# Designing a minibinder for a lipocalin-like protein

The target is a lipocalin-like domain-containing protein from Rhodobacterales.

Target sequence: MGSARYFGYGLVGAMMGLLGSQAQAQELQMVDQLGDWTLYYSKALGDSCLASRTDAEGRQFQVGVDRKKELAYAGLFAKVEAGTTEGDFVPVAMTLGETIFTGEAKEYNKEGVQGGYVFFNNLNFAYELAKQQTLIVDRSNGESVTVDLTGSAKAIEAVIDCQIATMQ

Starting binder sequence: MEEESLAVWDQLLLWLNEEKYAGKKIRTPVISSDGDVKYAVLYKEDGNIIIKIVDEDDKVLEESKAPASSSIEEVRDEVFSTILKVMQ

Predicted structure:
Amino acid sequence: MGSARYFGYGLVGAMMGLLGSQAQAQELQMVDQLGDWTLYYSKALGDSCLASRTDAEGRQFQVGVDRKKELAYAGLFAKVEAGTTEGDFVPVAMTLGETIFTGEAKEYNKEGVQGGYVFFNNLNFAYELAKQQTLIVDRSNGESVTVDLTGSAKAIEAVIDCQIATMQ
Amino acid sequence: MEEESLAVWDQLLLWLNEEKYAGKKIRTPVISSDGDVKYAVLYKEDGNIIIKIVDEDDKVLEESKAPASSSIEEVRDEVFSTILKVMQ
Repeated sequence: MGSARYFGYGLVGAMMGLLGSQAQAQELQMVDQLGDWTLYYSKALGDSCLASRTDAEGRQFQVGVDRKKELAYAGLFAKVEAGTTEGDFVPVAMTLGETIFTGEAKEYNKEGVQGGYVFFNNLNFAYELAKQQTLIVDRSNGESVTVDLTGSAKAIEAVIDCQIATMQ
Repeated sequence: MEEESLAVWDQLLLWLNEEKYAGKKIRTPVISSDGDVKYAVLYKEDGNIIIKIVDEDDKVLEESKAPASSSIEEVRDEVFSTILKVMQ
């Protein structure tokens, strides 16, 4: 498998455990509030910054950096009554404007949180996340979720600035 | 891994045929090595499925097509053949 893979490949299960359980239970430091987005810093993810937006139904959309993997990520998470289980990679389609970004998302199901996330280093995907007002996430099981990206440009800029500051 | 990649490609090609994706382009990573990433871009045009392999700046490296009536397997094989041409 490629040494620089970022989307749908290159992830070993260790990343998923770190994001889900540690982001919710411990070691997230709130750094700033940017409208509906909250900027966090996580030492547990290797001095990584992330921004999160929670919708009216309690679903969290996150975008950030994993310094240990040297990759960006985007994830969608919700609280459910579920056991602790890490899932497999599953196909996902992410529509931003006129482009459908596809790949494999790692399923997450741990400590009452269910969701999934993808790693990326794709500048076009990052740019579209900052530019578009909505993201539509479709899974092969027919589930479709619309994510409100209002304010994402400033949130992503803040993640980058936070990440640069951690390198000093 | 290999079977997961085939399942992802089959699902991606099924999505290409869905009405809600009409007029949209699918963009998915296909080659990744040492920080150099290539993408497959797929869309329907004039009765064909257009297949392009592009770099990070969307410069076309290889292009092919398959009739839109092709089976999922036939389209997948054409995509992989096109990817292999970039890797040579």

All structures and changes in binding described here come from computation, not from measurement.

## The binder's first helix and first strand

Is the binder predicted to bind the target better with E4H? Yes, better. The starting design has no reliably modelled position on the target, so there are no earlier contacts to compare. With histidine at this spot in its first helix, the binder settles into place, and H4 grazes target G103 and E104. Removing a negative charge beside E104 may relieve repulsion. This variant becomes the parent sequence, the best design so far, on which the next trial builds.

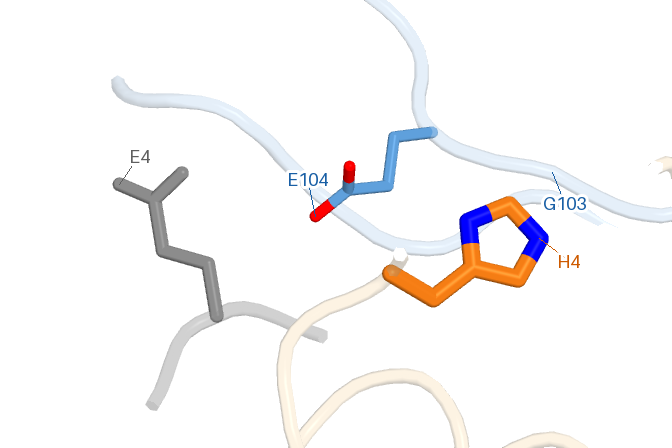
E4H near target G103 and E104, with the old binder laid onto the new pose and, as in all close-ups, the old side chain grey, the new one orange and target residues blue. Dashes in these pictures mark polar contacts in a single prediction; the description keeps to bonds found in a majority of the models.

What is the predicted verdict on E3W + Q11E + I26V + V37Q? Detrimental. In the parent sequence, helix residue Q11 rests against target P91 and S140, and I26 in the first strand against target I100. V37 in the second strand brushes target N121, while helix residue E3 makes no lasting contact. The variant can no longer be placed with confidence. A new charge beside proline or a shorter side chain at 26 could be responsible, but the mutations cannot be separated, and all are dropped.

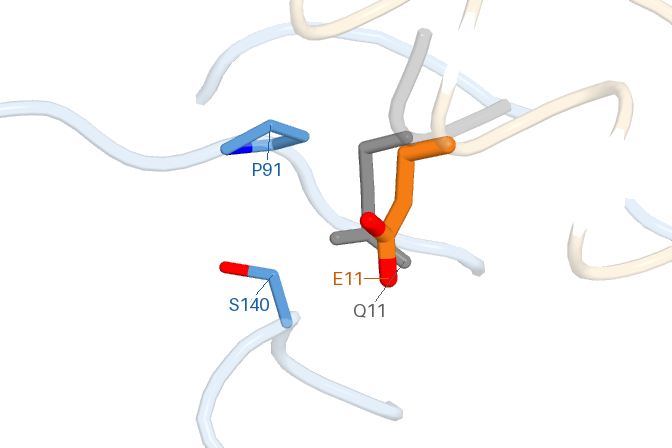
Q11E, shown with target P91 and S140.

Is the R27I variant expected to bind more tightly or more loosely than the parent sequence? More tightly. Both arginine and isoleucine lie against target T99 and F101, and the backbone at 27 hydrogen-bonds to that of target I100 and T102, pairing strand with strand. Isoleucine favours strands and offers a compact nonpolar surface to phenylalanine, which may explain the gain. Elsewhere, binder Y39 gains a hydrogen bond to the backbone of target N122 and binder D58 one to target N124, while binder W15 loses touch with target R139. R27I is kept.

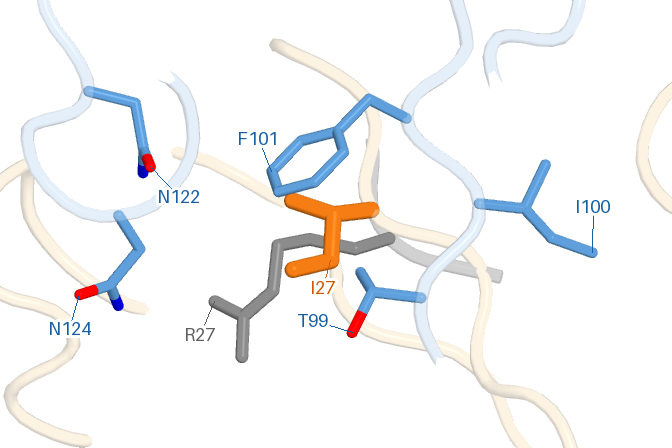
R27I, shown with target T99, I100, F101, N122 and N124.

Does L12H + Y21N + K25E + E56K favour binding or disfavour it in the prediction? It disfavours it, and the binder adopts a different pose. Helix position 12 moves from target T102 to E98. Loop position 21 loses its contact with target I100 and its hydrogen bond to D138, and loop position 56 leaves target N121. Strand position 25 gives up both its contact with target T99 and its backbone pairing with E98 and I100. A glutamate near the acidic E98 might disturb that pairing, but no single mutation can be blamed. The parent sequence stays.

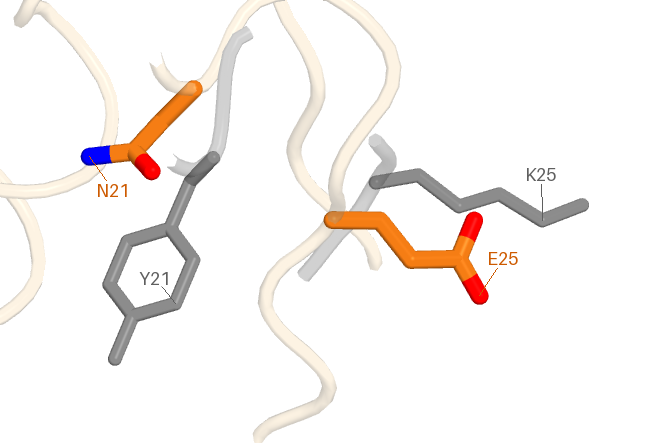
Y21N and K25E, with the old binder laid onto the new pose and no target residue close enough to draw.

Could L12K cost the binder some of its predicted grip? Yes, the grip loosens. Lysine touches target T102 just as leucine does, but the binder shifts on the target. Perhaps a charged tip is poorly accommodated where the helix covers this uncharged patch. L12 is retained.

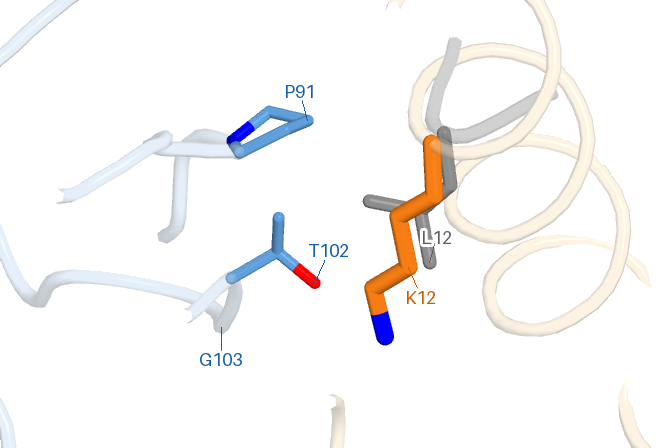
L12K, shown with target P91, T102 and G103.

## The loop at 56, the helix face and the outskirts

Does the modelled binder hold the target better with E56L? Yes, better. This loop residue lies against target N121 before and after, with some adjustment of the pose. Leucine may suit the spot because it can cover the asparagine without bringing a charge that needs water or a partner. E56L joins the parent sequence.

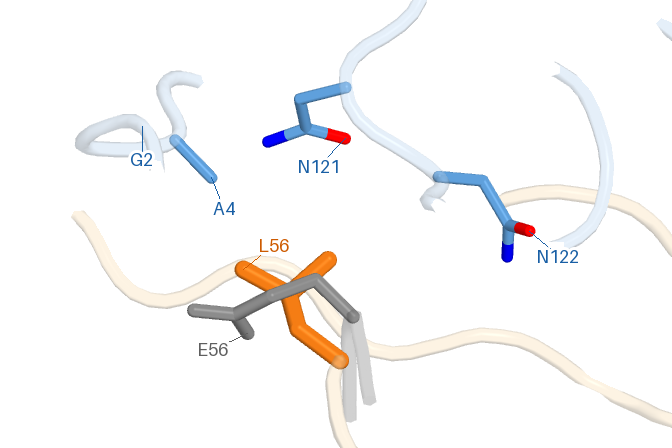
E56L, shown with target G2, A4, N121 and N122.

What is the computed verdict on M1F + L12Y? Beneficial. Position 1, at the tip of the chain, has no stable contact in either form. At 12, leucine reaches only target T102, whereas tyrosine also covers P91 and G103 and hydrogen-bonds to the G103 backbone. Binder W15 regains target R139 as well. A flat ring suits proline and glycine, and its hydroxyl can reach exposed backbone, so L12Y is the likelier cause, although it is not tested alone. Both mutations carry forward.

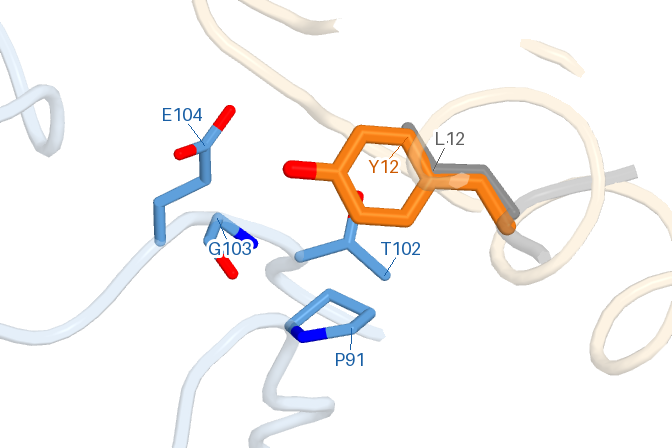
L12Y, shown with target P91, T102, G103 and E104.

Should we expect tighter or looser binding from A66I? Neither; it is predicted to bind about as well. Position 66 is in the binder's fourth strand, where neither alanine nor isoleucine engages the target, so the added bulk has nothing there to act on. The mutation is not kept.

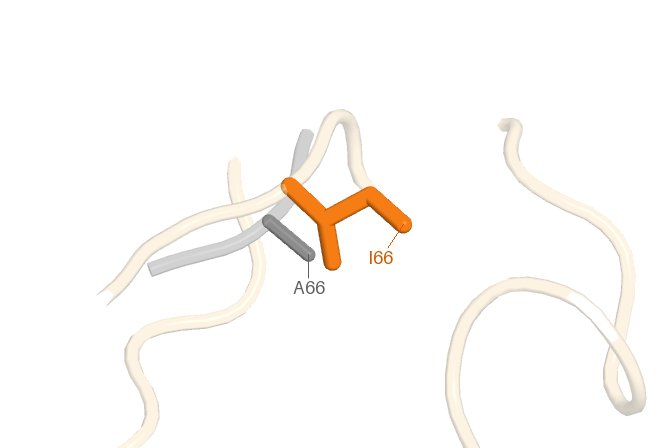
A66I, with no target residue close enough to draw.

## The paired strand and its neighbouring loops

Is I26L + S70K predicted to favour binding or disfavour it? It favours it. In the first strand, I26 touches target I100 and T102, while L26 keeps only T102. Loop position 70 makes no persistent contact as serine or lysine. The contacts do not explain the gain, which could come from leucine's shape or from the added positive charge. Both mutations enter the parent sequence.

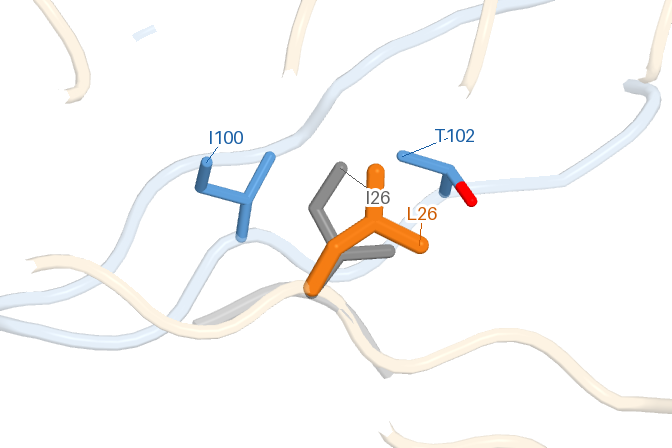
I26L, shown with target I100 and T102.

Could I31K weaken the modelled grip? No, it stays about as before. Position 31 lies further along the first strand and does not hold on to the target with either side chain, which probably explains why a charge is tolerated. Binder Y12 stops resting on target G103, with no clear effect on the outcome. I31 stays.

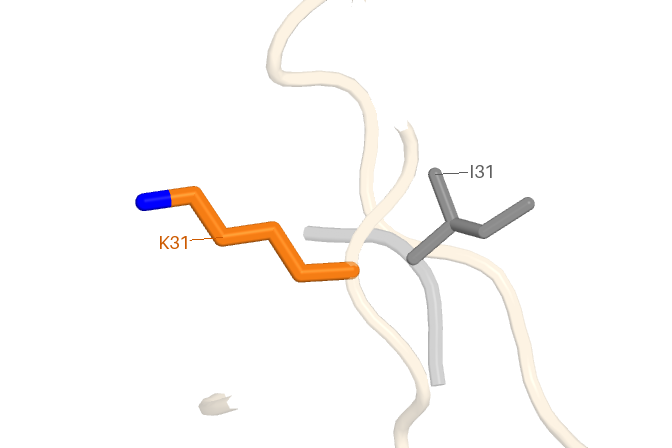
I31K, with no target residue close enough to draw.

Is binding predicted to improve with Q11Y + K24S? No, it is far worse. Tyrosine at helix position 11 meets the same target residues as glutamine, P91 and S140. The visible losses are at loop position 24. There lysine stretches across target T95, E98 and I100, forms a salt bridge with E98 and hydrogen-bonds to the G97 backbone. Serine still touches E98 and I100 but loses the rest. Its shortness and lack of charge are plausible causes, though Y11 may contribute. Neither mutation is kept.

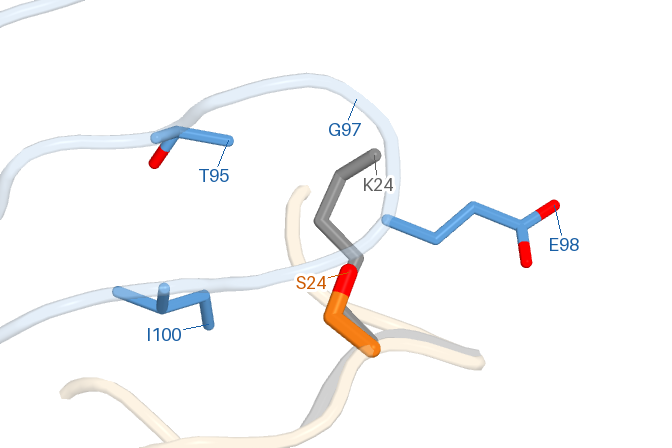
K24S, shown with target T95, G97, E98 and I100.

What verdict does the prediction give on L26I + L56F? Strongly detrimental. Isoleucine at strand position 26 regains target I100 alongside T102. In the loop, L56 only skims target N121 and N122, while F56 lies against target L123 instead, and the binder shifts. The ring may be too bulky for the original seating, but this trial also undoes part of an earlier gain, so the blame cannot be assigned. New hydrophobic contacts evidently do not guarantee a better design. Both leucines stay.

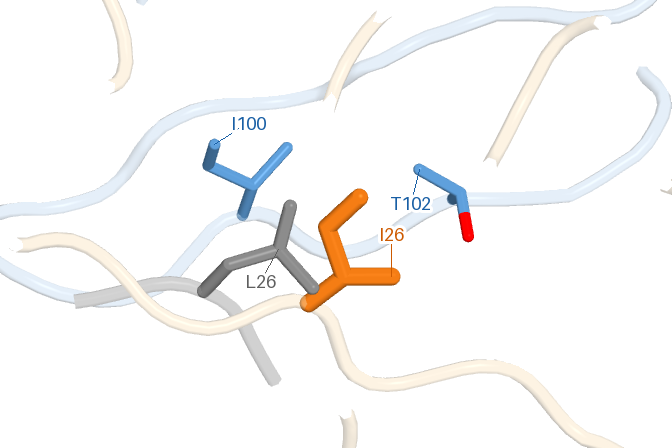
L26I, shown with target I100 and T102.

## The second strand and the loop after the helix

Would the Y39I variant be expected to bind more tightly or more loosely? More loosely. From the binder's second strand, Y39 hydrogen-bonds to target N121 and leans on N122. Isoleucine makes only a glancing contact with N122. This asparagine-rich loop seems to reward a side chain with both reach and a polar tip, so Y39 is retained.

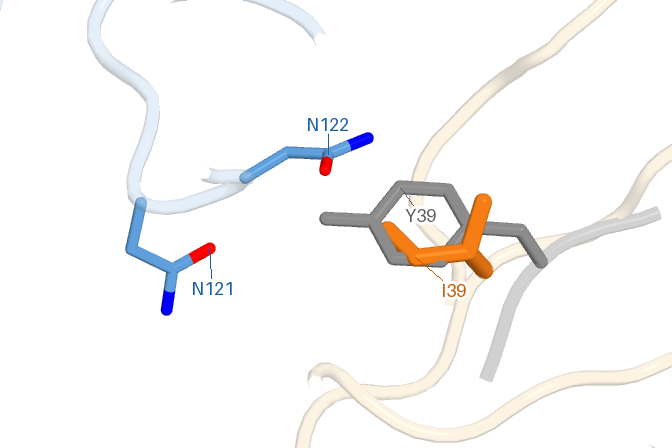
Y39I, shown with target N121 and N122.

Does the prediction favour or disfavour L14K + Y21N + V37R + K38H? It favours it. In the second strand, valine at 37 only brushes target N121, whereas the longer arginine hydrogen-bonds to the backbone of target F119. In the loop, N21 keeps the contact with target I100 but lacks tyrosine's hydrogen bond to D138. Helix position 14 and strand position 38 have no lasting contacts before or after.

As the pose adjusts, binder W15 reaches target D138 and binder L26 reaches I100, while binder K24 loses its salt bridge to E98 and its hydrogen bond to G97. R37 is a plausible contributor, but no mutation is isolated. Y21N also appeared in an earlier unfavourable combination, so its own effect is unknown. All four are carried forward.

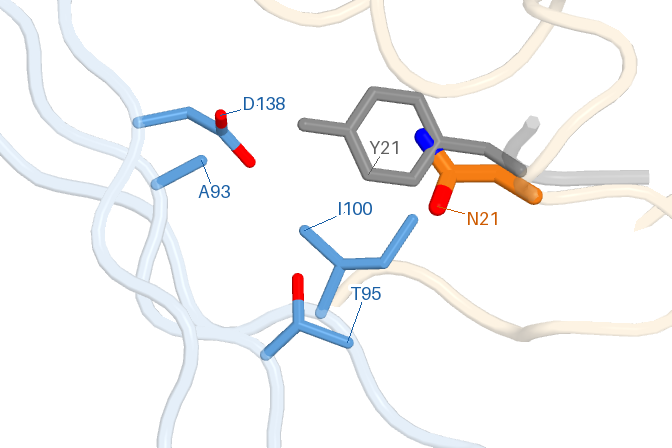
Y21N, shown with target A93, T95, I100 and D138.

Could K24A cost the binder some of its computed grip? Yes, the grip loosens. Even without its salt bridge, this loop lysine lies across target T95, E98 and I100, and alanine reaches only I100. Binder W15 also loses target T102, binder K25 loses T99 and binder L26 loses I100. Together with the serine result, this suggests that the long side chain helps seat the neighbouring strand. K24 is retained.

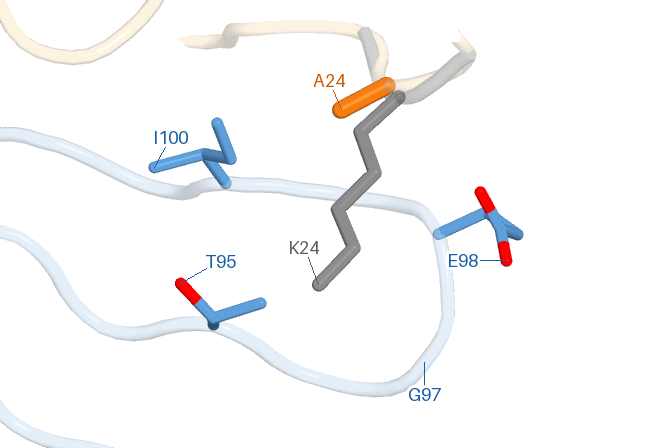
K24A, shown with target T95, G97, E98 and I100.

## What this target wants from a binder

The best design is the one produced by the L14K + Y21N + V37R + K38H trial. It is predicted to bind far better than the starting design, with a confidently modelled interface.

Final binder sequence: FEEHSLAVWDQYLKWLNEEKNAGKKLITPVISSDGDRHYAVLYKEDGNIIIKIVDLDDKVLEESKAPASKSIEEVRDEVFSTILKVMQ

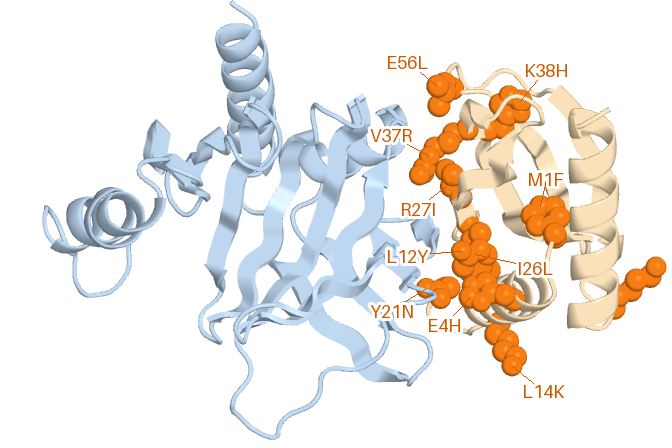
The whole final complex, with the target pale blue, the binder pale orange and the side chains that differ from the start as orange spheres.

The predictions favour a binder strand paired with target residues 98 to 102 through the backbones of K25 and I27. They prefer nonpolar isoleucine to arginine at 27, against target T99 and F101. Binder L26 covers target I100 and T102, T28 hydrogen-bonds to T102, and the long K24 spans T95, E98 and I100.

On the helix, the favoured design sets aromatic side chains against the target's sheet. Binder Y12 covers target P91, T102 and G103, and W15 spans P91 to A93, T102, D138 and R139. Binder V8 and Q11 also rest on P91. Acidic target residues meet complementary partners: E104 hydrogen-bonds to binder H4, and D138 forms a salt bridge with binder K20. V8, W15, K20, T28 and D58 are never mutated, so their roles rest on modelled contacts alone.

Around target F119 to N124, the predictions favour hydrogen bonding from binder R37, Y39 and D58, with a medium-sized nonpolar residue at 56.

They argue against glutamate at binder positions 4 and 56, lysine at 12, a short side chain at 24 and isoleucine at 39. Glutamate at 11 or 25, tyrosine at 11 and phenylalanine at 56 are suspect, but appear only in combinations. The substitutions at 31 and 66, which make no lasting contact with the target, offer no predicted gain.